Biochemist: The target is a toxin from Sphingomonas: MRQLTILPDARDDLRAIEHYSIQEFGVAVADEYMNRIERALDRLLDYPESGPLYPGIRPPVRYLSVGSHHLFYDFDGQRITVARILHQATVPDDWL

The starting antibody Fv, numbered sequentially along each chain, is: VH: DVQLQESGPGLVKPSQSLSLTCSVTGYSITSGESWNWIRQFPGNKLEWMGYISFMGRTKYNPSLKNRVSITRDTSKNQFFLKLNSVTAEDTARYYCTRGWYNMGYWGQGTLVTVSA VL: DIVMTQSQKFMSTSVGDRVSITCKASQNVDNFLAWYQQKPGQSPKLLIYSASRRYTGVPDRFTGSGSGTDFTLTINNMKSEDLADYFCQQAYSTQLTFGAGTKLELK

The two are predicted to dock like this:
């Protein structure tokens, strides 16, 4: 089984998403959304190359869309590393 | 390689609390996944008790009626089970596991007997 | 909660046989269904997830099928090391639930 590592910045991104979602939509909606993100992360364990390369980014990075967010990750053949989880309107060059 | 190991008292008196520790090596409990407690009764029935996620989010089996709490110490790479107000019906083998939906990693399990 | 029913508690079989173990969910669980094998004195081991996907290291004689409410674990060319308890588990809801198990025995 492949291994998944969610880097500290991506964990902070998740905390921010959860906090915002609770504030704006309440605990039940936020919990559902966080579950959707976790299911997408679990799918990467089975399908690590399912995310396309993000256009114009060097070095190359893959992404997967979930709701209003992109999960930015890399796969080295054994380990899946999630670097950031950014709102789909965010220009990723600023953090990558 | 990832390993999980349960520890704690094997004997607990009725009305007291059961406390167990899962020690994890080879993977940080903050790096991903959910960290579960599952118990197996005499007669082999399996019951999921709850989890703490890599983010620290908790979910509990409602059938345990708020008797259960799961906490963690990320600096020791450990997570904990507390089950309050135990009775003989809580006698079981207790496992810690890693997995969101499918439990691919299990500890060896520890037998806890509730008896006067 | 979602009740998982394994209607046969015991199944008698012989080495070389094709064995099918069934599991029924009380409501739709899509393909969020896992199968576990447990040998005496051991922890459960994941065999099948997502109804039909074999976990790492699981022999191809184990196959999972079904979706929705009706699921089957099939062992082709049964071997003596396959004598064990088998449990299904749904992950459609956050409250994970298991079947009561099916014990596979020699005739």

Structural biologist: All structures and binding effects here are computed, not measured.

Biochemist: The first variant is VL F32Y/A91S. VL Phe32 rests against target Arg39, and the backbone of VL Ala91 hydrogen-bonds to that arginine. Is predicted affinity better than at the start?

Structural biologist: Yes, better, so this becomes the template. VL Tyr32 and Ser91 keep the same contacts. Elsewhere, VH Glu33 no longer sits near the like-charged target Asp42, while VH Trp100 loses a hydrogen bond to target Glu38. Less repulsion may help, but neither substitution can be credited alone.

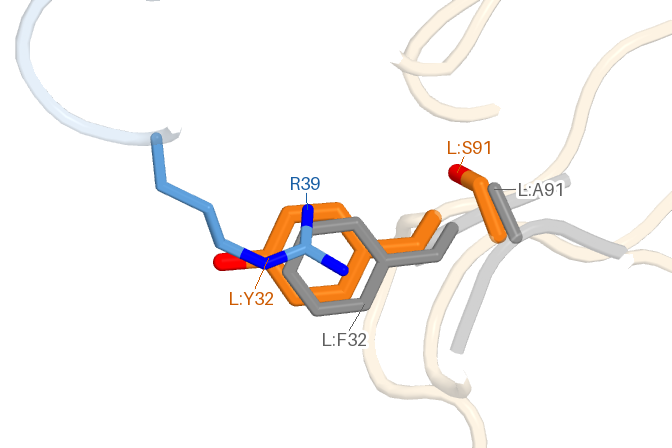
VL F32Y/A91S by target Arg39, with old side chains gray, new ones orange and target residues blue. Each close-up shows one of several predicted models, with close polar atoms joined by dashes; the description keeps to bonds found in a majority of the models.

Biochemist: VH Ser31 makes a backbone-to-backbone hydrogen bond with target Ile6, and VL Tyr32 lies on target Arg39. VH S31V with VL Y32I: keep, cut or indifferent?

Structural biologist: Cut; predicted binding is far worse, and no reliable complex emerges. Both new residues branch near the backbone and might crowd their sites, but I cannot separate their effects.

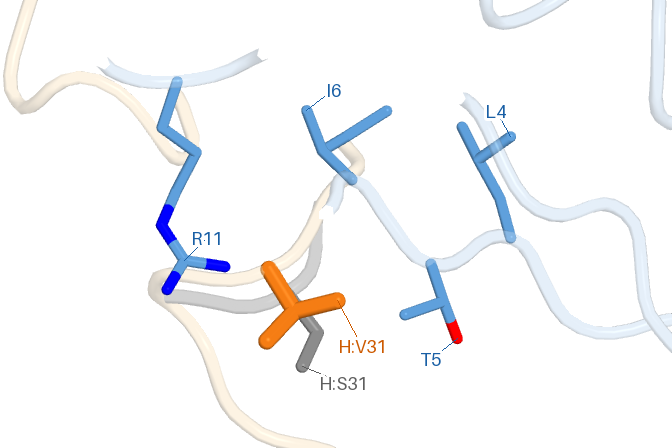
VH S31V with target Leu4, Thr5, Ile6 and Arg11.

Biochemist: VH S31P/M55L changes that serine again, plus a methionine nestled against target Arg11, Leu14 and Arg15. Is it predicted to harm or help?

Structural biologist: To harm, severely, leaving the binding pose uncertain. Proline lacks an amide hydrogen and restricts the backbone, so it could disturb the pairing with target Ile6. This variant cannot judge the leucine separately.

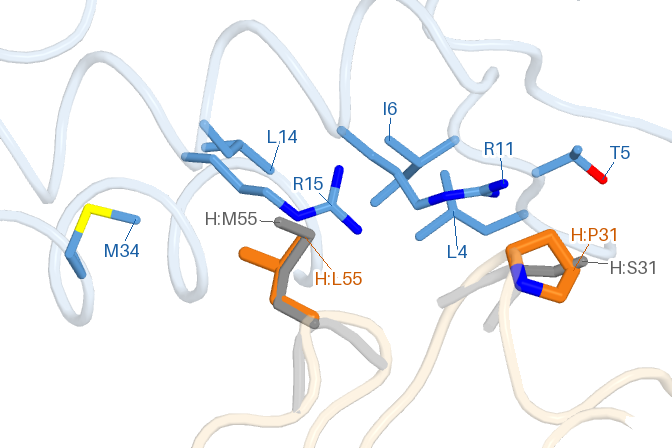
VH S31P/M55L overlaid on the template's pose, with target residues including Ile6, Arg11, Leu14 and Arg15.

Biochemist: How would predicted binding shift with VL Y32L, replacing the ring that lies on target Arg39?

Structural biologist: It would probably not shift, and the template stays. Leucine also leans on the arginine, so nonpolar contact seems sufficient without an aromatic ring.

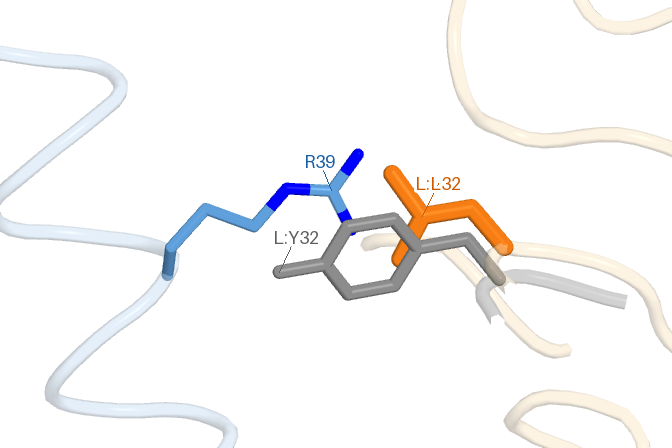
VL Y32L beside target Arg39.

Biochemist: VL Arg53 touches target Tyr47 and hydrogen-bonds to it. Does the R53K variant gain or lose predicted affinity?

Structural biologist: Neither; it is about unchanged, so we retain arginine. Lysine reproduces both interactions, presumably because it too is long and positively charged.

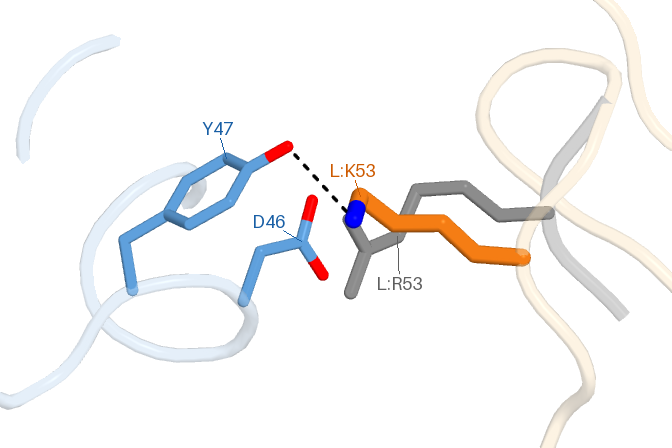
VL R53K with target Asp46 and Tyr47.

Biochemist: VH Lys59 forms a salt bridge with target Asp31, and the VL Ser91 backbone bonds to target Arg39. Does VH K59P with VL S91L beat the template's predicted affinity?

Structural biologist: No, it is far poorer, with no dependable pose. Proline cannot make the salt bridge and may distort its strand, while leucine may be too bulky. Either could be responsible.

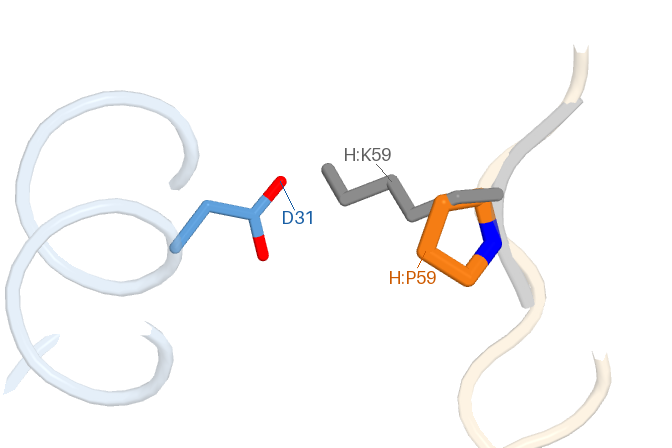
VH K59P overlaid on the template's pose, near target Asp31.

Biochemist: VH Tyr101 lies across target Arg39 and Asp42. What is your call on Y101H?

Structural biologist: Cut; predicted binding worsens. Histidine touches and hydrogen-bonds to target Asp42 but leaves Arg39. Other contacts rearrange, with VH Trp100 coming off target Glu38 and VH Ser53 bonding to it. I infer that covering this stretch of helix with a large ring is worth more than the added hydrogen bonds.

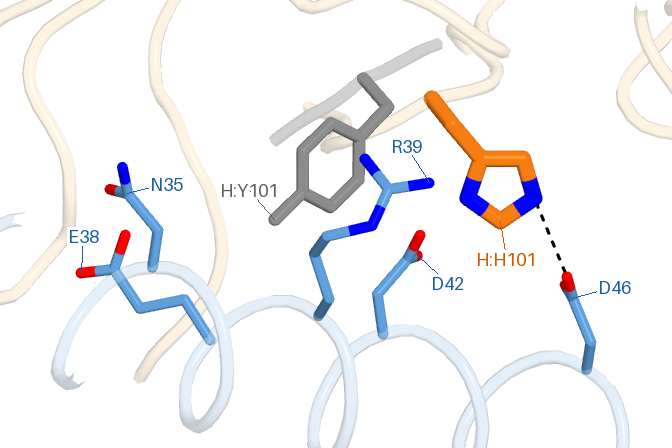
VH Y101H with target Asn35, Glu38, Arg39, Asp42 and Asp46.

Biochemist: VH Y101K with VL Y49R replaces that same tyrosine and a framework tyrosine that touches and hydrogen-bonds to target Asp46. Harmful or helpful?

Structural biologist: Very harmful, by prediction. VL Arg49 gains salt bridges to target Asp42 and Asp46, but VH Lys101 sits near the positive target Arg39, which loses its bond to VL Ser91. Repulsion and lost ring contacts probably outweigh the new charge pairs.

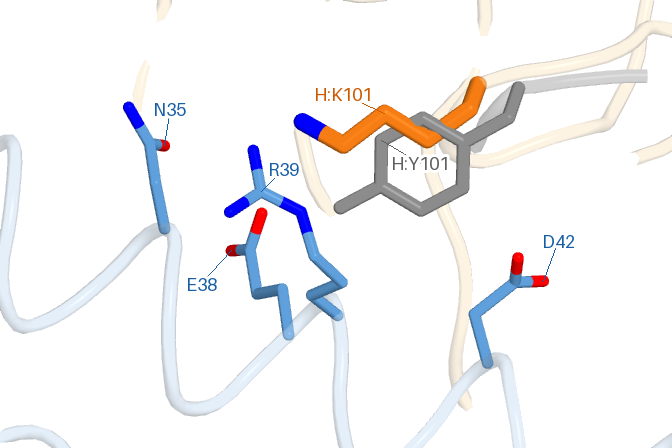
VH Y101K with target Asn35, Glu38, Arg39 and Asp42.

Biochemist: In VH Y101W/M103L, the tyrosine on target Arg39 and Asp42 changes along with a methionine that has no consistent target contact. How would binding shift?

Structural biologist: It is predicted to strengthen, making this the template. VH Trp101 spans target Glu38, Arg39 and Asp42, and VL Arg53 now touches target Asp46. The broader ring plausibly covers more of those side chains' carbon stems. VH Leu103 still makes no lasting contact, though it could contribute indirectly.

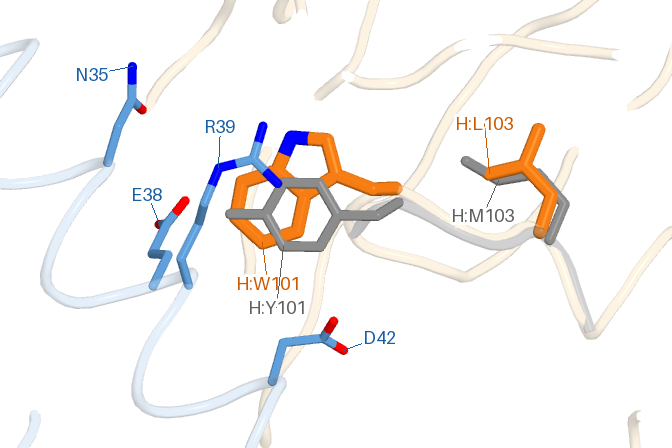
VH Y101W/M103L with target Asn35, Glu38, Arg39 and Asp42.

Biochemist: VH Phe54 sits against target Ile6, Arg11 and Leu14, while VL Thr94 only grazes target Asn35. Does VH F54W with VL T94V gain or lose affinity?

Structural biologist: It loses heavily in the prediction, and the binder finds no convincing placement. Tryptophan may overfill the phenylalanine's niche, although the valine is not cleared.

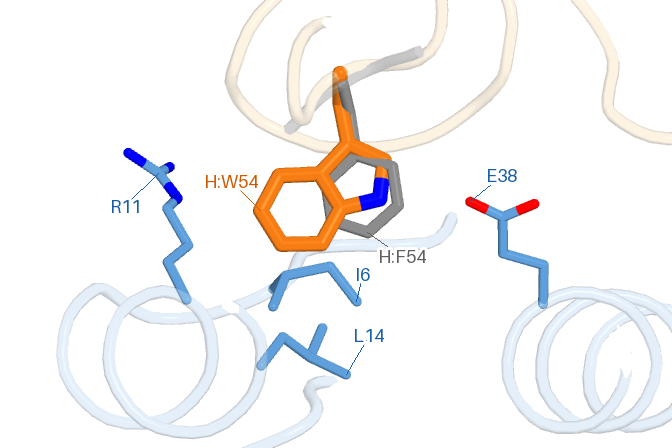
VH F54W with target Ile6, Arg11, Leu14 and Glu38.

Biochemist: VH Tyr27 rests on target Leu4 and bonds to its backbone. VH Ser31 touches target Thr5 and pairs with the Ile6 backbone. Does Y27R/S31D improve on the template's predicted affinity?

Structural biologist: No, it is much poorer. VH Arg27 keeps the hydrogen bond but loses the packing and approaches the like-charged target Arg79. VH Asp31 trades its contacts for a salt bridge with target Arg11, which VH Phe54 stops touching. The target's strand seems to favor close fit and backbone pairing over added charges.

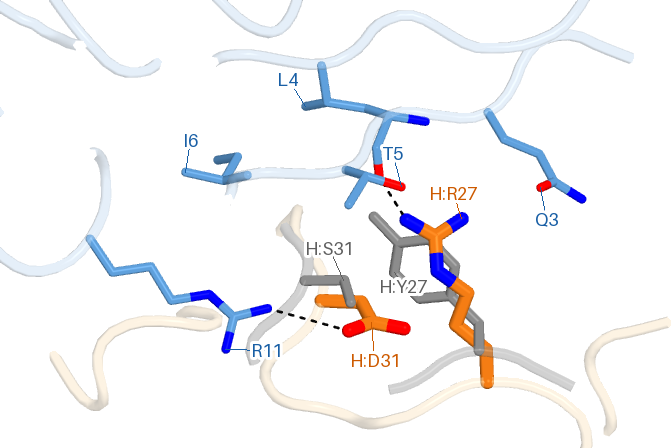
VH Y27R/S31D with target Gln3, Leu4, Thr5, Ile6 and Arg11.

Biochemist: VH Arg57 forms salt bridges with target Glu18, Asp31 and Glu38 and a hydrogen bond with Asn35. VH Lys59 also pairs with target Asp31. Keep or cut R57P/K59R?

Structural biologist: Cut; predicted binding falls sharply, with no trustworthy pose. K59R preserves the charge, so I suspect the proline, which cannot serve that acidic cluster.

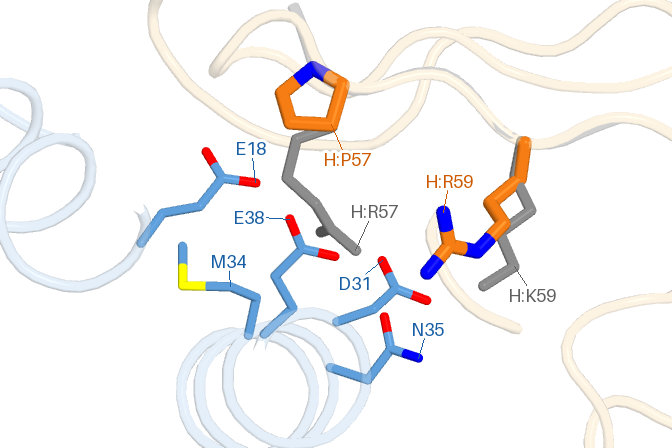
VH R57P/K59R overlaid on the template's pose, with target Glu18, Asp31, Met34, Asn35 and Glu38.

Biochemist: VH F54I/W101S replaces the ring on target Ile6, Arg11 and Leu14 and the ring on target Glu38, Arg39 and Asp42. Does that hurt or help the modelled complex?

Structural biologist: It hurts greatly. VH Ile54 reaches only target Ile6, and VH Ser101 offers just a hydrogen bond to target Asp42. Both smaller residues give up packing, which new contacts elsewhere apparently cannot replace.

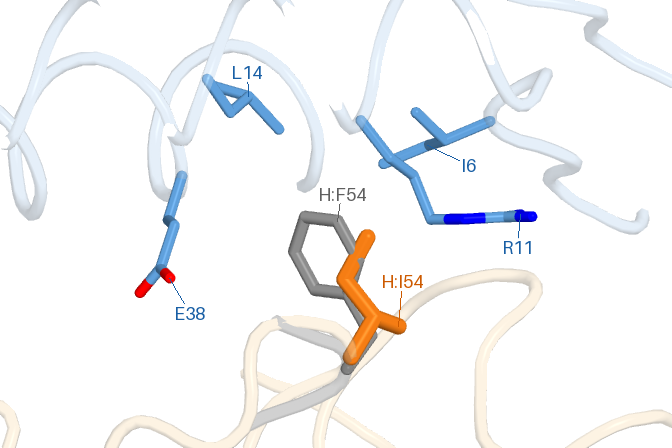
VH F54I with target Ile6, Arg11, Leu14 and Glu38.

Biochemist: VL Arg53 touches target Asp46 and bonds to Tyr47, while the VL Ser91 backbone bonds to target Arg39. What would R53D/S91G do to binding?

Structural biologist: It is predicted to weaken. Both hydrogen bonds survive, but VL Asp53 leaves target Asp46, VL Tyr49 loses its bond there, and VH Trp101 no longer lies against target Arg39 and Asp42. An acid probably suits this acidic neighborhood poorly, and glycine may loosen its loop.

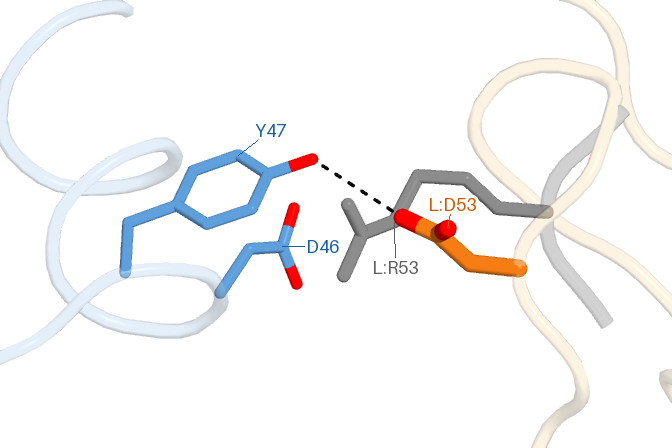
VL R53D with target Asp46 and Tyr47.

Biochemist: Now take VH M55L alone, at the methionine against target Arg11, Leu14 and Arg15. Does it gain or lose predicted affinity?

Structural biologist: It gains, and becomes the template. Leucine keeps those contacts, and VH Arg57 now also touches target Met34. A less flexible nonpolar side chain may settle more readily here. This also points to the proline as the problem in VH S31P/M55L.

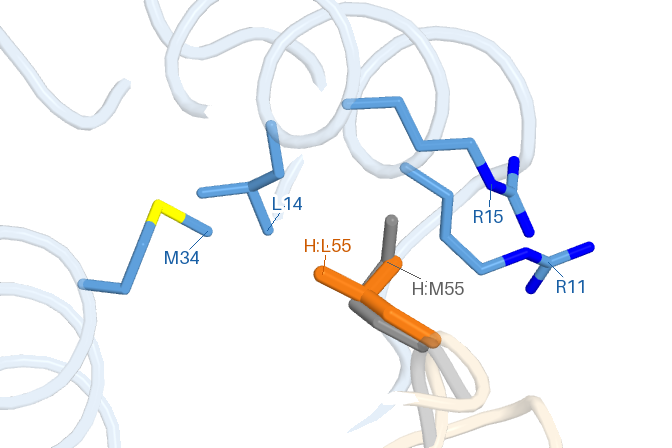
VH M55L with target Arg11, Leu14, Arg15 and Met34.

Biochemist: VH G32F/L55F changes a glycine that just brushes target Ile6 and the leucine on target Arg11, Leu14 and Arg15. Is predicted affinity better than the template's?

Structural biologist: No, far poorer. VH Phe32 reaches target Leu4, Ile6, Leu41 and Asp42, but VH Tyr27 and Ser31 lose their bonds to the target backbone, and VH Trp100 leaves Leu4. VH Phe55 contacts only target Arg15. The added bulk appears to displace more useful interactions.

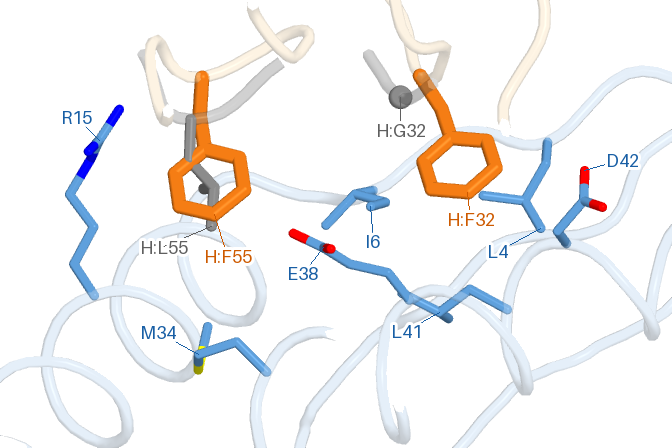
VH G32F/L55F with target residues including Leu4, Ile6, Arg15, Leu41 and Asp42.

Biochemist: VH L55R/R57Y alters that leucine and the arginine that touches target Met34 and pairs with Glu18, Asp31 and Glu38. Your call?

Structural biologist: Cut; predicted binding is much worse, and the pose is unresolved. Tyrosine cannot form those salt bridges, and the new arginine would face target Arg11 and Arg15. Either could explain it.

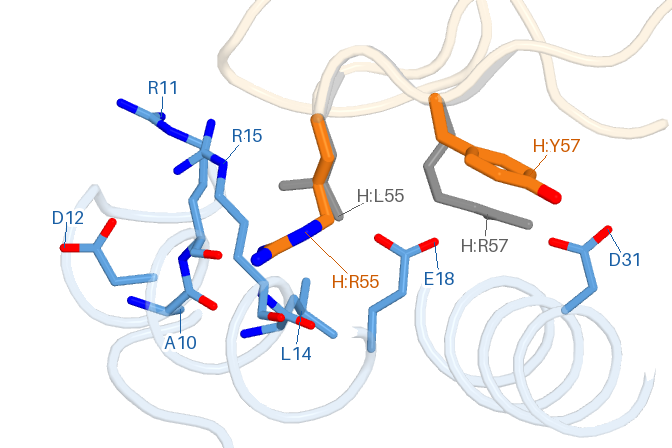
VH L55R/R57Y overlaid on the template's pose, with target residues including Arg11, Leu14, Arg15, Glu18 and Asp31.

Biochemist: VH Trp100 lies against target Leu4, Glu38, Leu41 and Asp42, and VL Thr94 skims target Asn35. Is VH W100R with VL T94S predicted to harm or help?

Structural biologist: To harm, so the template stands. VH Arg100 gains a salt bridge to target Glu38 and a hydrogen bond to Asn35 but abandons the leucines. VL Ser94 remains marginal, so lost hydrophobic packing is the likelier cause.

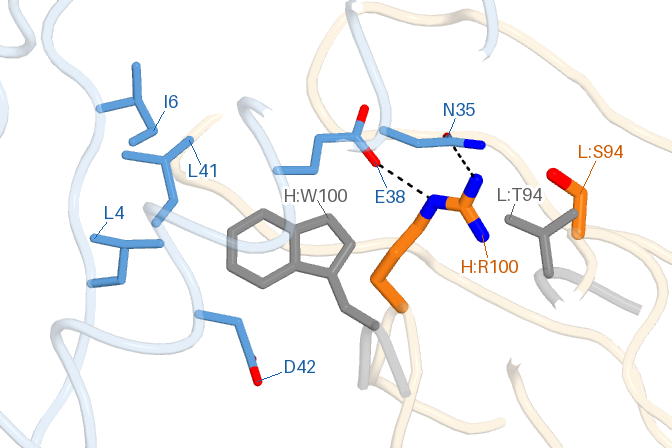
VH W100R and VL T94S with target Leu4, Ile6, Asn35, Glu38, Leu41 and Asp42.

Biochemist: Which design is best overall?

Structural biologist: The one carrying VH M55L/Y101W/M103L and VL F32Y/A91S, predicted to bind far better than the start, with a confidently modelled interface: VH: DVQLQESGPGLVKPSQSLSLTCSVTGYSITSGESWNWIRQFPGNKLEWMGYISFLGRTKYNPSLKNRVSITRDTSKNQFFLKLNSVTAEDTARYYCTRGWWNLGYWGQGTLVTVSA VL: DIVMTQSQKFMSTSVGDRVSITCKASQNVDNYLAWYQQKPGQSPKLLIYSASRRYTGVPDRFTGSGSGTDFTLTINNMKSEDLADYFCQQSYSTQLTFGAGTKLELK

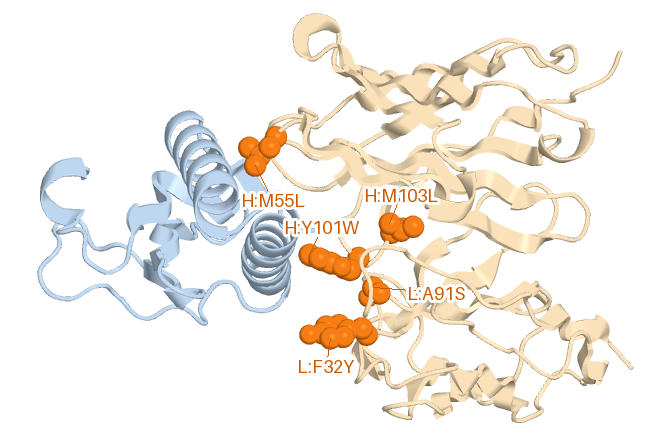
The final complex, with the target pale blue, the binder pale orange and side chains that differ from the start as orange spheres.

Biochemist: So what does this target want from a binder?

Structural biologist: The predictions favor large rings over its central helix: VH Trp100 against target Leu4, Glu38, Leu41 and Asp42, and VH Trp101 across Arg39 and Asp42. Around target Arg11 and Leu14 they favor nonpolar residues of the right size, VH Phe54 and Leu55. Along the target's first strand, they favor VH Tyr27 and Ser31 bonding to its backbone, with VH Gly32 left small.

Positive charge suits VH 57 and 59, facing target Glu18, Asp31 and Glu38. At VL 53, arginine or lysine serves target Tyr47, while VL Tyr49 holds Asp46. Beside target Arg39, VL 32 accepts tyrosine or leucine, and serine suits VL 91.

They disfavor prolines at these contact sites, extra bulk at VH 32, 54 and 55, positive charges near the target's arginines, and trading packed rings for salt bridges. Most of those warnings come from paired substitutions, so the blame on any one residue is tentative.